Side-chain recognition between a minibinder and an archaeal UPF0235 protein

The target was the UPF0235 protein EYG36_05570, from Archaea.

Target sequence: MPPDWLREADGASILDIYVQASANKTEIIGIEPWRERLKISVTARPRGGEANREVLQALAEWTGARASELSIVSGHSSRRKSVRIERIGPSRINALLED

Starting sequence of the 72-residue minibinder: SRAAEEERAKVRSKLALIIRFKRRVERRGADPDLVRIFRAYVYSFMRRVRNSRVLDDAFKREILREARALLQ

Computed backbone of the complex, before any changes:
């Protein structure tokens, strides 16, 4: 059964994430069980485009994707966001979480 | 009952996510901040299981035993 937070669409992956802004460091933390979202901390304040930009940068570094291949597809002003990453499948994302 | 069966399945699914997170924390060198987050997840999970109005006592005892073992 595929996880609720990670979906495939047209050769891309869509990730449901939860963002903790104003953190001490930027980090891909892991799956939060109750929200079933990928928890990501960022150092930017919660408001403005800086947090969103930092989230996309962290995901690009983590996956090896180019910045142009990532976009926020929902939740631009919410801690609960969905991010589309082109040309990467869910199996690759799951492998990154395991090691 | 159907409601109880559905709740048991949800509880097992969440326990599996907590176990997966424990393995990730261990692989990341057991960072104290991640350990603290992990332990908070386990305690909150145990409280929700204990307080369920739907789950039978035998299932609760089994699941709580498994959850406590994760804290060792």
């Amino acid at each position: 059964m595929p996880p609720d937070w990670l979906r495939e669409a047209d050769g891309a992956s869509i990730l449901d994430i939860y963002v903790q802004a104003s953190a001490n460091k930027t980090e891909i933390i892991g799956i939060e069980p109750w929200r079933e979202r990928l928890k990501i901390s960022v150092t930017a304040r919660p408001r403005g485009g800086e947090a969103n930009r930092e989230v996309l940068q962290a995901l690009a570094e983590w996956t090896g994707a180019r910045a142009s291949e990532l976009s926020i597809v929902s939740g631009h002003s919410s801690r609960r966001k969905s991010v589309r990453i082109e040309r990467i499948g869910p199996s690759r994302i799951n492998a990154l979480l395991e090691d | 009952s159907r409601a109880a069966e559905e709740e048991r399945a949800k509880v097992r699914s969440k326990l599996a996510l907590i176990i997966r997170f424990k393995r990730r924390v261990e692989r990341r060198g057991a960072d104290p901040d991640l350990v603290r987050i992990f332990r908070a997840y386990v305690y909150s999970f145990m409280r929700r299981v204990r307080n369920s109005r739907v789950l039978d006592d035998a299932f609760k005892r089994e699941i709580l035993r498994e959850a406590r073992a994760l804290l060792q």

All structures and binding effects described here were computed, and none was measured.

1. The first variant carried R24→M. In helix 1 of the binder, R24 hydrogen-bonded to the target backbone at I28, I29 and L97. For binding to the target, the mutation was predicted to be harmful, and the starting design was kept. No reliable bound arrangement emerged. Methionine is long and flexible like arginine, but its side chain donates no hydrogen bonds, which probably left this stretch of backbone without a partner.

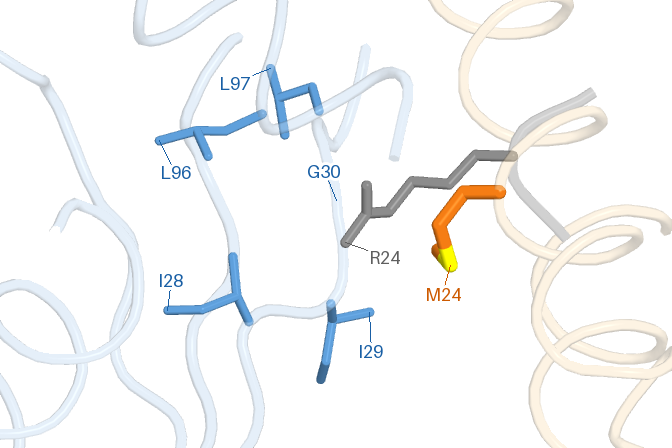
R24→M beside target I28, I29 and L97, with the old side chain in gray, the new one in orange and target residues in blue. The close-ups each come from a single predicted structure, whose polar contacts are dashed; the text counts only contacts that most of the models share.

2. L34→F altered a helix 2 leucine that only grazed target E27 and I29. With phenylalanine there, affinity was expected to fall, so leucine stayed. The variant could not be placed on the target with confidence. The larger, stiffer ring may have fitted poorly, although the light original contact gave little basis for an explanation.

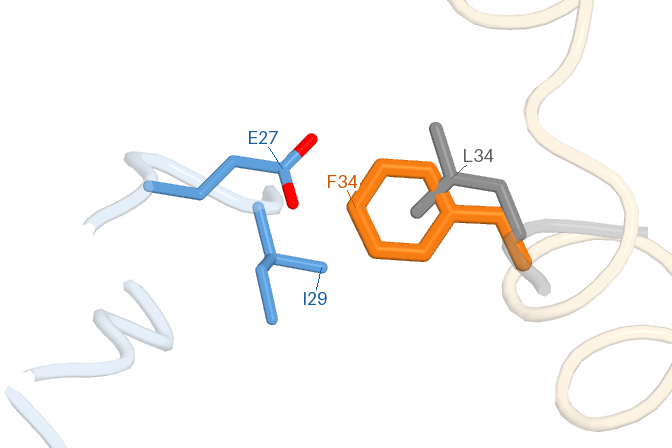
L34→F laid onto the earlier design's pose, near target E27 and I29.

3. S44→V/R48→I changed two helix 2 residues that both lay against target W34. In the calculations, the pair was predicted to leave binding about unchanged, and it was not adopted. Valine and isoleucine still touched W34, so making both of these neighbours of the tryptophan hydrophobic apparently offered no net advantage.

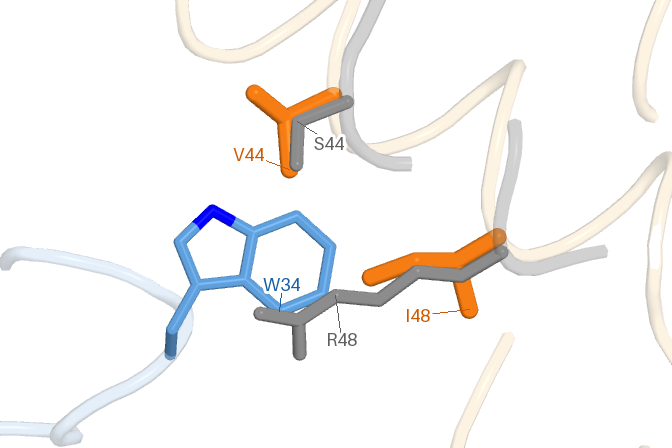
S44→V/R48→I beside target W34.

4. S13→R/S44→R replaced a helix 1 serine that brushed target E36 and the helix 2 serine resting on target W34. When the pair was introduced into the starting design, predicted binding improved greatly, making this the best design so far. R13 lay along E36 and formed a salt bridge with it, while R44 met W34 and binder R48 lost its contact with that ring. Arginine's reach and positive charge plausibly suited this acidic part of the target, but this variant alone could not divide the credit.

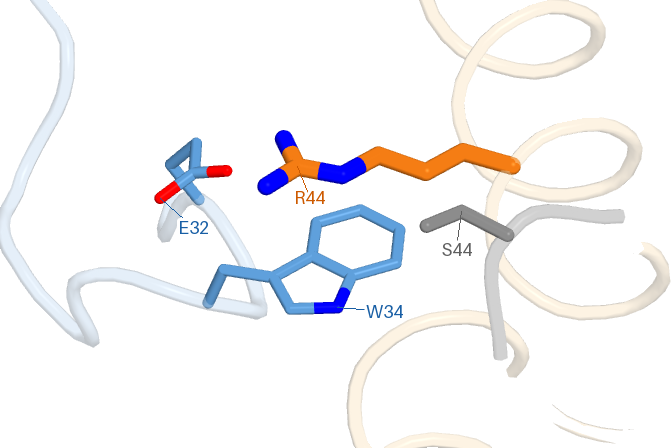
S44→R with target E32 and W34.

5. F21→Y added a hydroxyl to the helix 1 ring that sat against target I29 and G30. In modelled binding, the variant fell far short of the best design so far and was set aside. It yielded no dependable complex. Because glycine has no side chain, a ring can approach the backbone closely there, and the hydroxyl may have found neither room nor a hydrogen-bond partner.

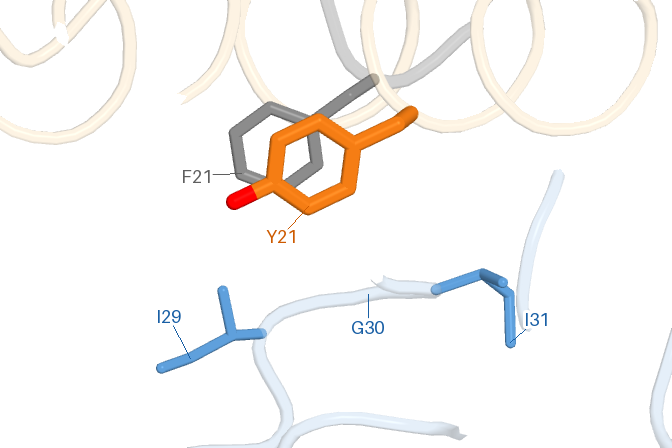
F21→Y with target I29, G30 and I31.

6. F21→Y/F45→L combined the same change over target I29 and G30 with the replacement of a helix 2 phenylalanine that touched target W34. The combination was predicted to be very harmful to binding and was not kept. Again the bound arrangement was uncertain. Tyrosine alone had caused a large predicted loss, so the result said little about the leucine.

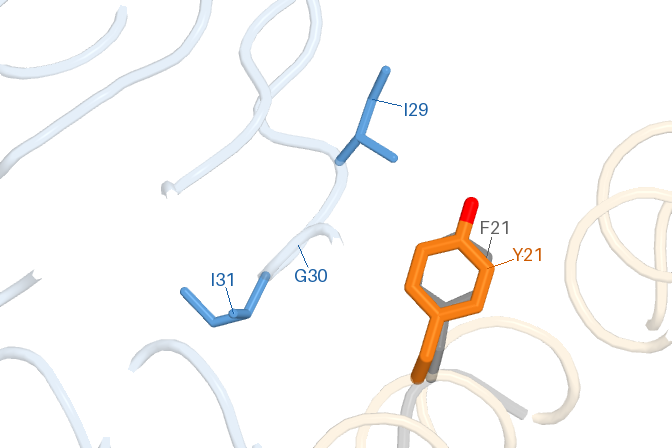
F21→Y in the double variant, near target I29, G30 and I31.

7. K14→I changed a helix 1 lysine that leaned on target W34. Its salt bridge to target E36, present at the start, was already absent from the best design so far. With isoleucine in its place, affinity was expected to rise sharply, and the mutation was carried forward. I14 kept the W34 contact, and binder R44 gained a salt bridge to target E32. A branched hydrocarbon probably suited the indole ring better than a flexible, charged chain did, and the new ion pair may have added to the gain.

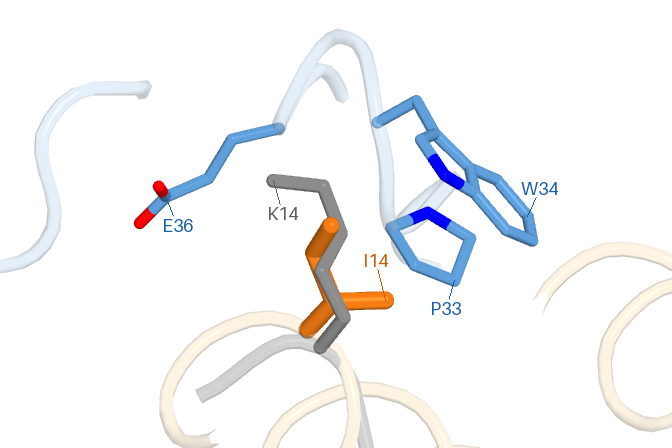
K14→I among target P33, W34 and E36.

8. L17→R replaced a helix 1 leucine nestled against target P33 and E36. The calculations predicted much weaker binding, and leucine was retained. R17 preserved those contacts while adding a hydrogen bond to the P33 backbone and a salt bridge to E36. However, binder R13 lost its own bridge to E36, binder R24 stopped resting on target L97, and binder D33 lost its bridge to target K25. The arginines at 13 and 17 may have competed for one carboxylate, so that the new interactions came at the expense of established ones.

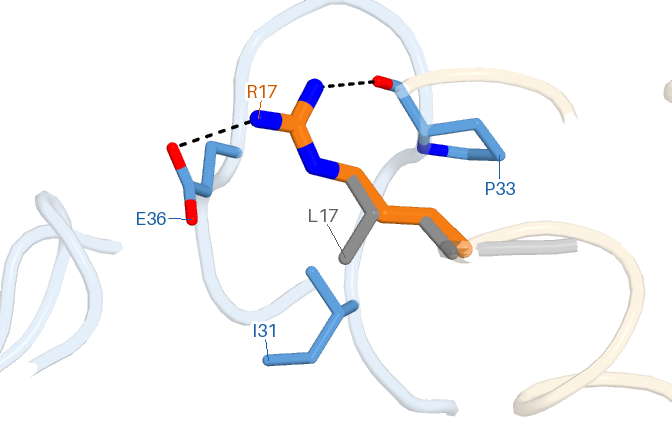
L17→R with target I31, P33 and E36.

9. R28→Y altered a helix 1 arginine that had no persistent contact with the target. When it was introduced into the best design so far, computed binding declined, and the mutation was dropped. The tyrosine only skimmed target D99, while binder R27 lost a hydrogen bond to the backbone of target L97. The marginal new contact seemingly did not repay the disturbance next door.

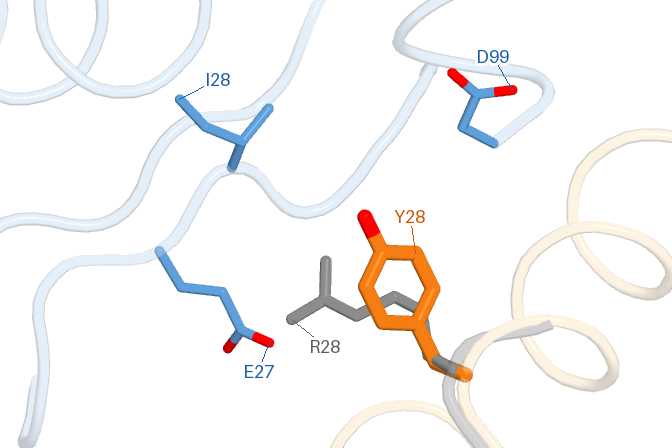
R28→Y near target E27, I28 and D99.

10. I14→N/F21→Q placed amides at two hydrophobic sites in helix 1, the first touching target W34 and the second target I29 and G30. The variant's predicted binding lagged far behind the best design so far, and neither mutation was kept. N14 touched target P33 and W34 and hydrogen-bonded to E36 and the W34 backbone, while Q21 bonded to the I29 backbone. Packing shifted elsewhere: binder K10 and R48 met W34, for example, as binder Y41 left it. Amides must shed water to form such bonds, which probably made them poor compensation for lost hydrophobic surface. The share of each mutation remained unresolved.

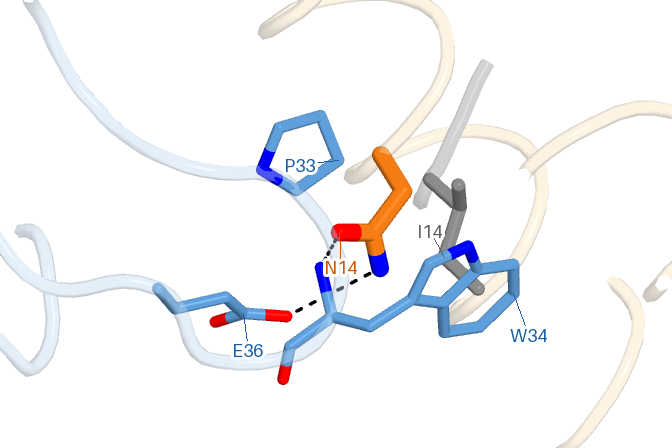
I14→N with target P33, W34 and E36.

11. I18→V removed one carbon from a helix 1 side chain seated on target P33. For binding, this trimming was predicted to be highly damaging, so isoleucine stayed. Valine still reached P33, although binder R24 no longer lay against target L97. A looser fit may have shifted the helix, but the contacts did not fully explain so large an effect.

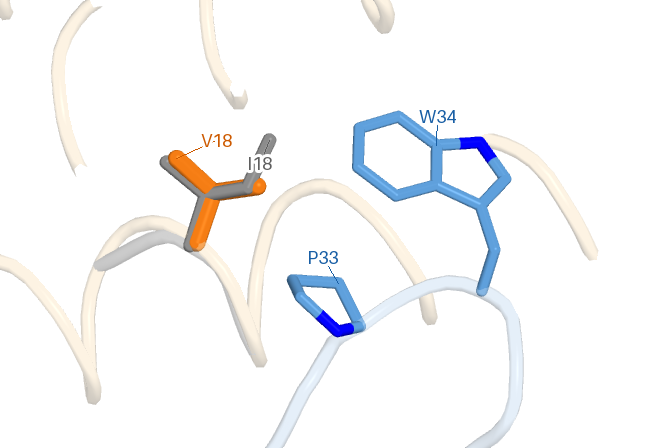
I18→V beside target P33 and W34.

12. R24→V replaced the helix 1 arginine that bonded to the target backbone at I28, I29 and L97 and also rested against I29 and L97. With valine there, affinity was expected to fall steeply, and the variant was discarded. No trustworthy complex was obtained. Valine, like methionine earlier, could offer only nonpolar contact, suggesting that the site depended on hydrogen-bond donors at the end of a long side chain.

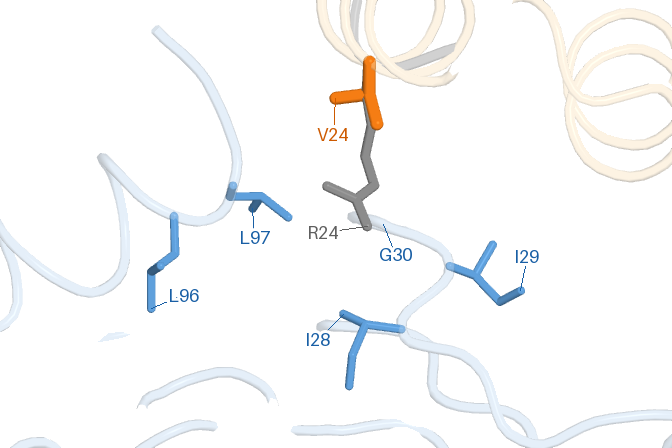
R24→V laid onto the earlier design's pose, with target I28, I29 and L97.

13. R13→S restored the original serine in place of the helix 1 arginine paired with target E36. The reversal was computed to weaken binding greatly, and arginine was retained. Serine made no lasting target contact, and binder R24 lost its packing against target L97, although binder L17 gained contact with target I31. This single mutation showed that R13 mattered in its own right, most likely through its salt bridge. It left the separate value of R44 unsettled.

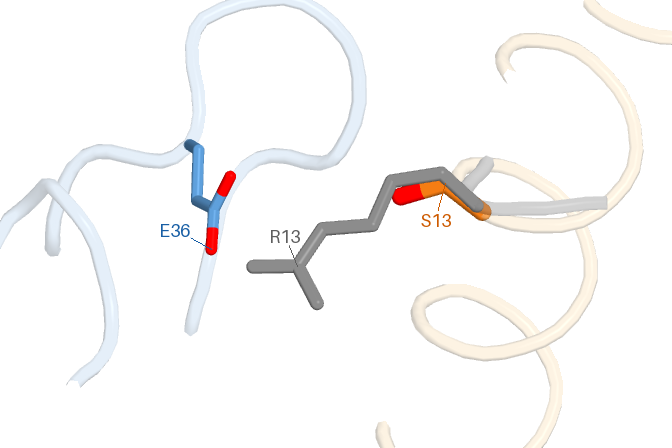
R13→S beside target E36.

14. R28→E/Y41→I reversed the charge of a helix 1 residue with no stable target partner and replaced the helix 2 tyrosine that spanned target E32, P33 and W34. When both entered the best design so far, modelled binding declined sharply, and neither was carried forward. The binder's placement became uncertain. Isoleucine may have covered the target loop less well than the broad ring, or glutamate may have been repelled by acidic target residues nearby. The variant could not distinguish these causes.

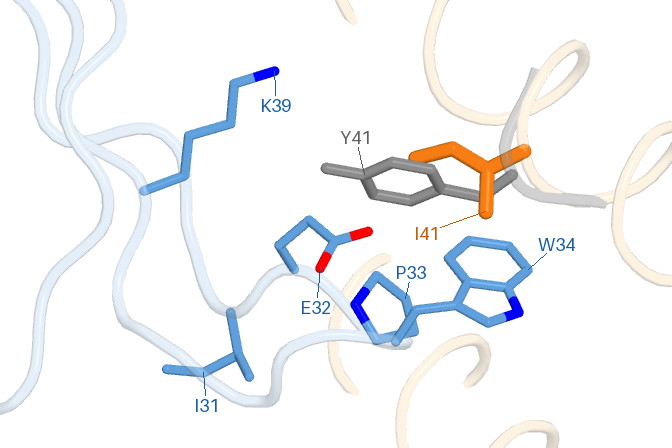
Y41→I laid onto the earlier design's pose, near target E32, P33 and W34.

15. F21→Y again modified the ring over target I29 and G30, now in a binder carrying I14. Its predicted binding was far below that of the best design so far, and phenylalanine remained. Once more no convincing bound structure appeared, suggesting a local intolerance of the hydroxyl that the change at position 14 did not relieve.

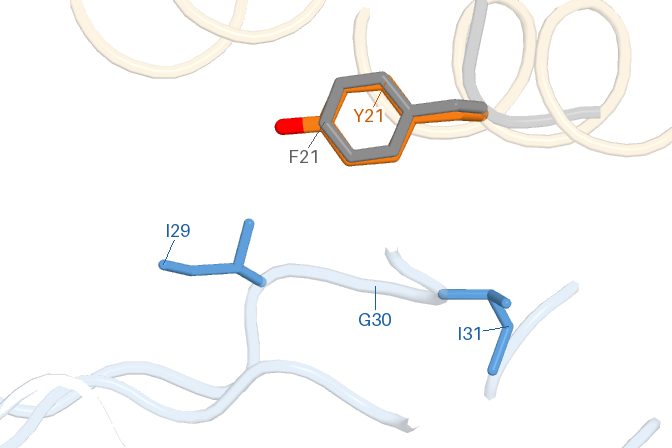
F21→Y beside target I29, G30 and I31.

16. I14→M/D31→Q changed the helix 1 isoleucine on target W34 and a binder loop aspartate that formed a salt bridge with target K25 while lying near the like-charged target E27. The pair was predicted to be detrimental to binding and was not adopted. Methionine still touched W34, but glutamine found no steady partner. The salt bridges from binder D33 to target K25 and from binder R44 to target E32 also disappeared. Lost ion pairs may have outweighed any relief of repulsion, though neither mutation was tested alone.

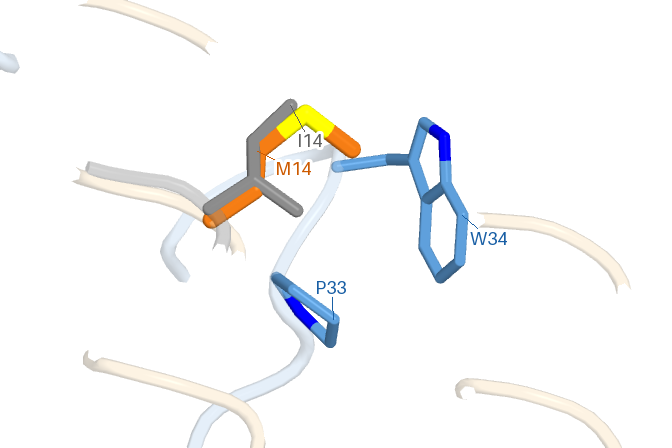
I14→M with target P33 and W34.

17. F45→L, on its own, replaced the helix 2 phenylalanine lying against target W34. With leucine there, affinity was expected to rise, and the mutation was kept. L45 made only glancing contact with W34, so the contacts did not account for the gain. A smaller residue may have eased crowding around the tryptophan. The result also supported tyrosine as the likely source of the loss in variant 6.

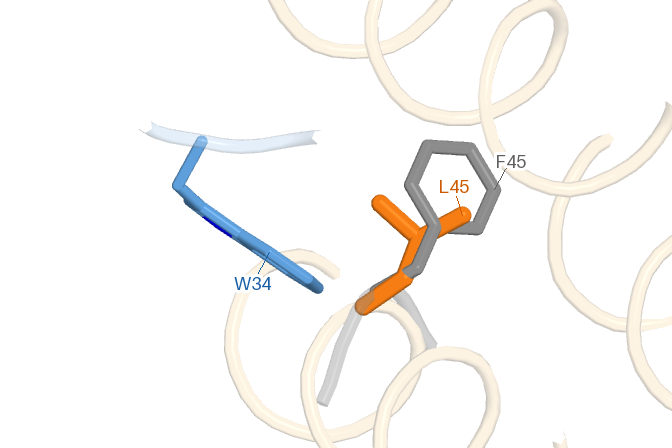
F45→L beside target W34.

The best design overall carried S13→R/K14→I/S44→R/F45→L. It was predicted to bind far better than the starting design, and its interface was modelled with confidence.

Final sequence: SRAAEEERAKVRRILALIIRFKRRVERRGADPDLVRIFRAYVYRLMRRVRNSRVLDDAFKREILREARALLQ

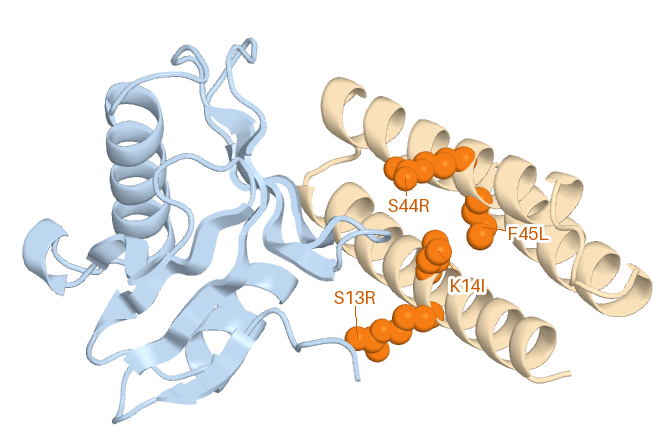
The final complex, with the target in pale blue, the binder in pale orange and the side chains that differ from the start as orange spheres.

The predictions favored a binder that covered the target from I29 to W34 with closely fitted, largely nonpolar side chains: isoleucine at 14 against W34, leucine at 17 and isoleucine at 18 against P33, and phenylalanine at 21 over I29 and G30. Binder L34 and I37 also met I29, and binder Y41 spanned E32 to W34, although I37 was never varied and Y41 never alone. Leucine was preferred to phenylalanine at binder positions 34 and 45.

Around this patch, the predictions favored arginine at 24 to bond with the target backbone and arginine at 13 to pair with target E36. Further salt bridges, not tested individually, joined binder R20 and R27 to target E98, binder R44 to target E32, and binder D31 and D33 to target K25. The changes to avoid, by these predictions, were a nonpolar residue at 24, a hydroxyl on the ring at 21, a shorter side chain at 13 or 18, tyrosine at 28, and an arginine at 17 that could compete for target E36.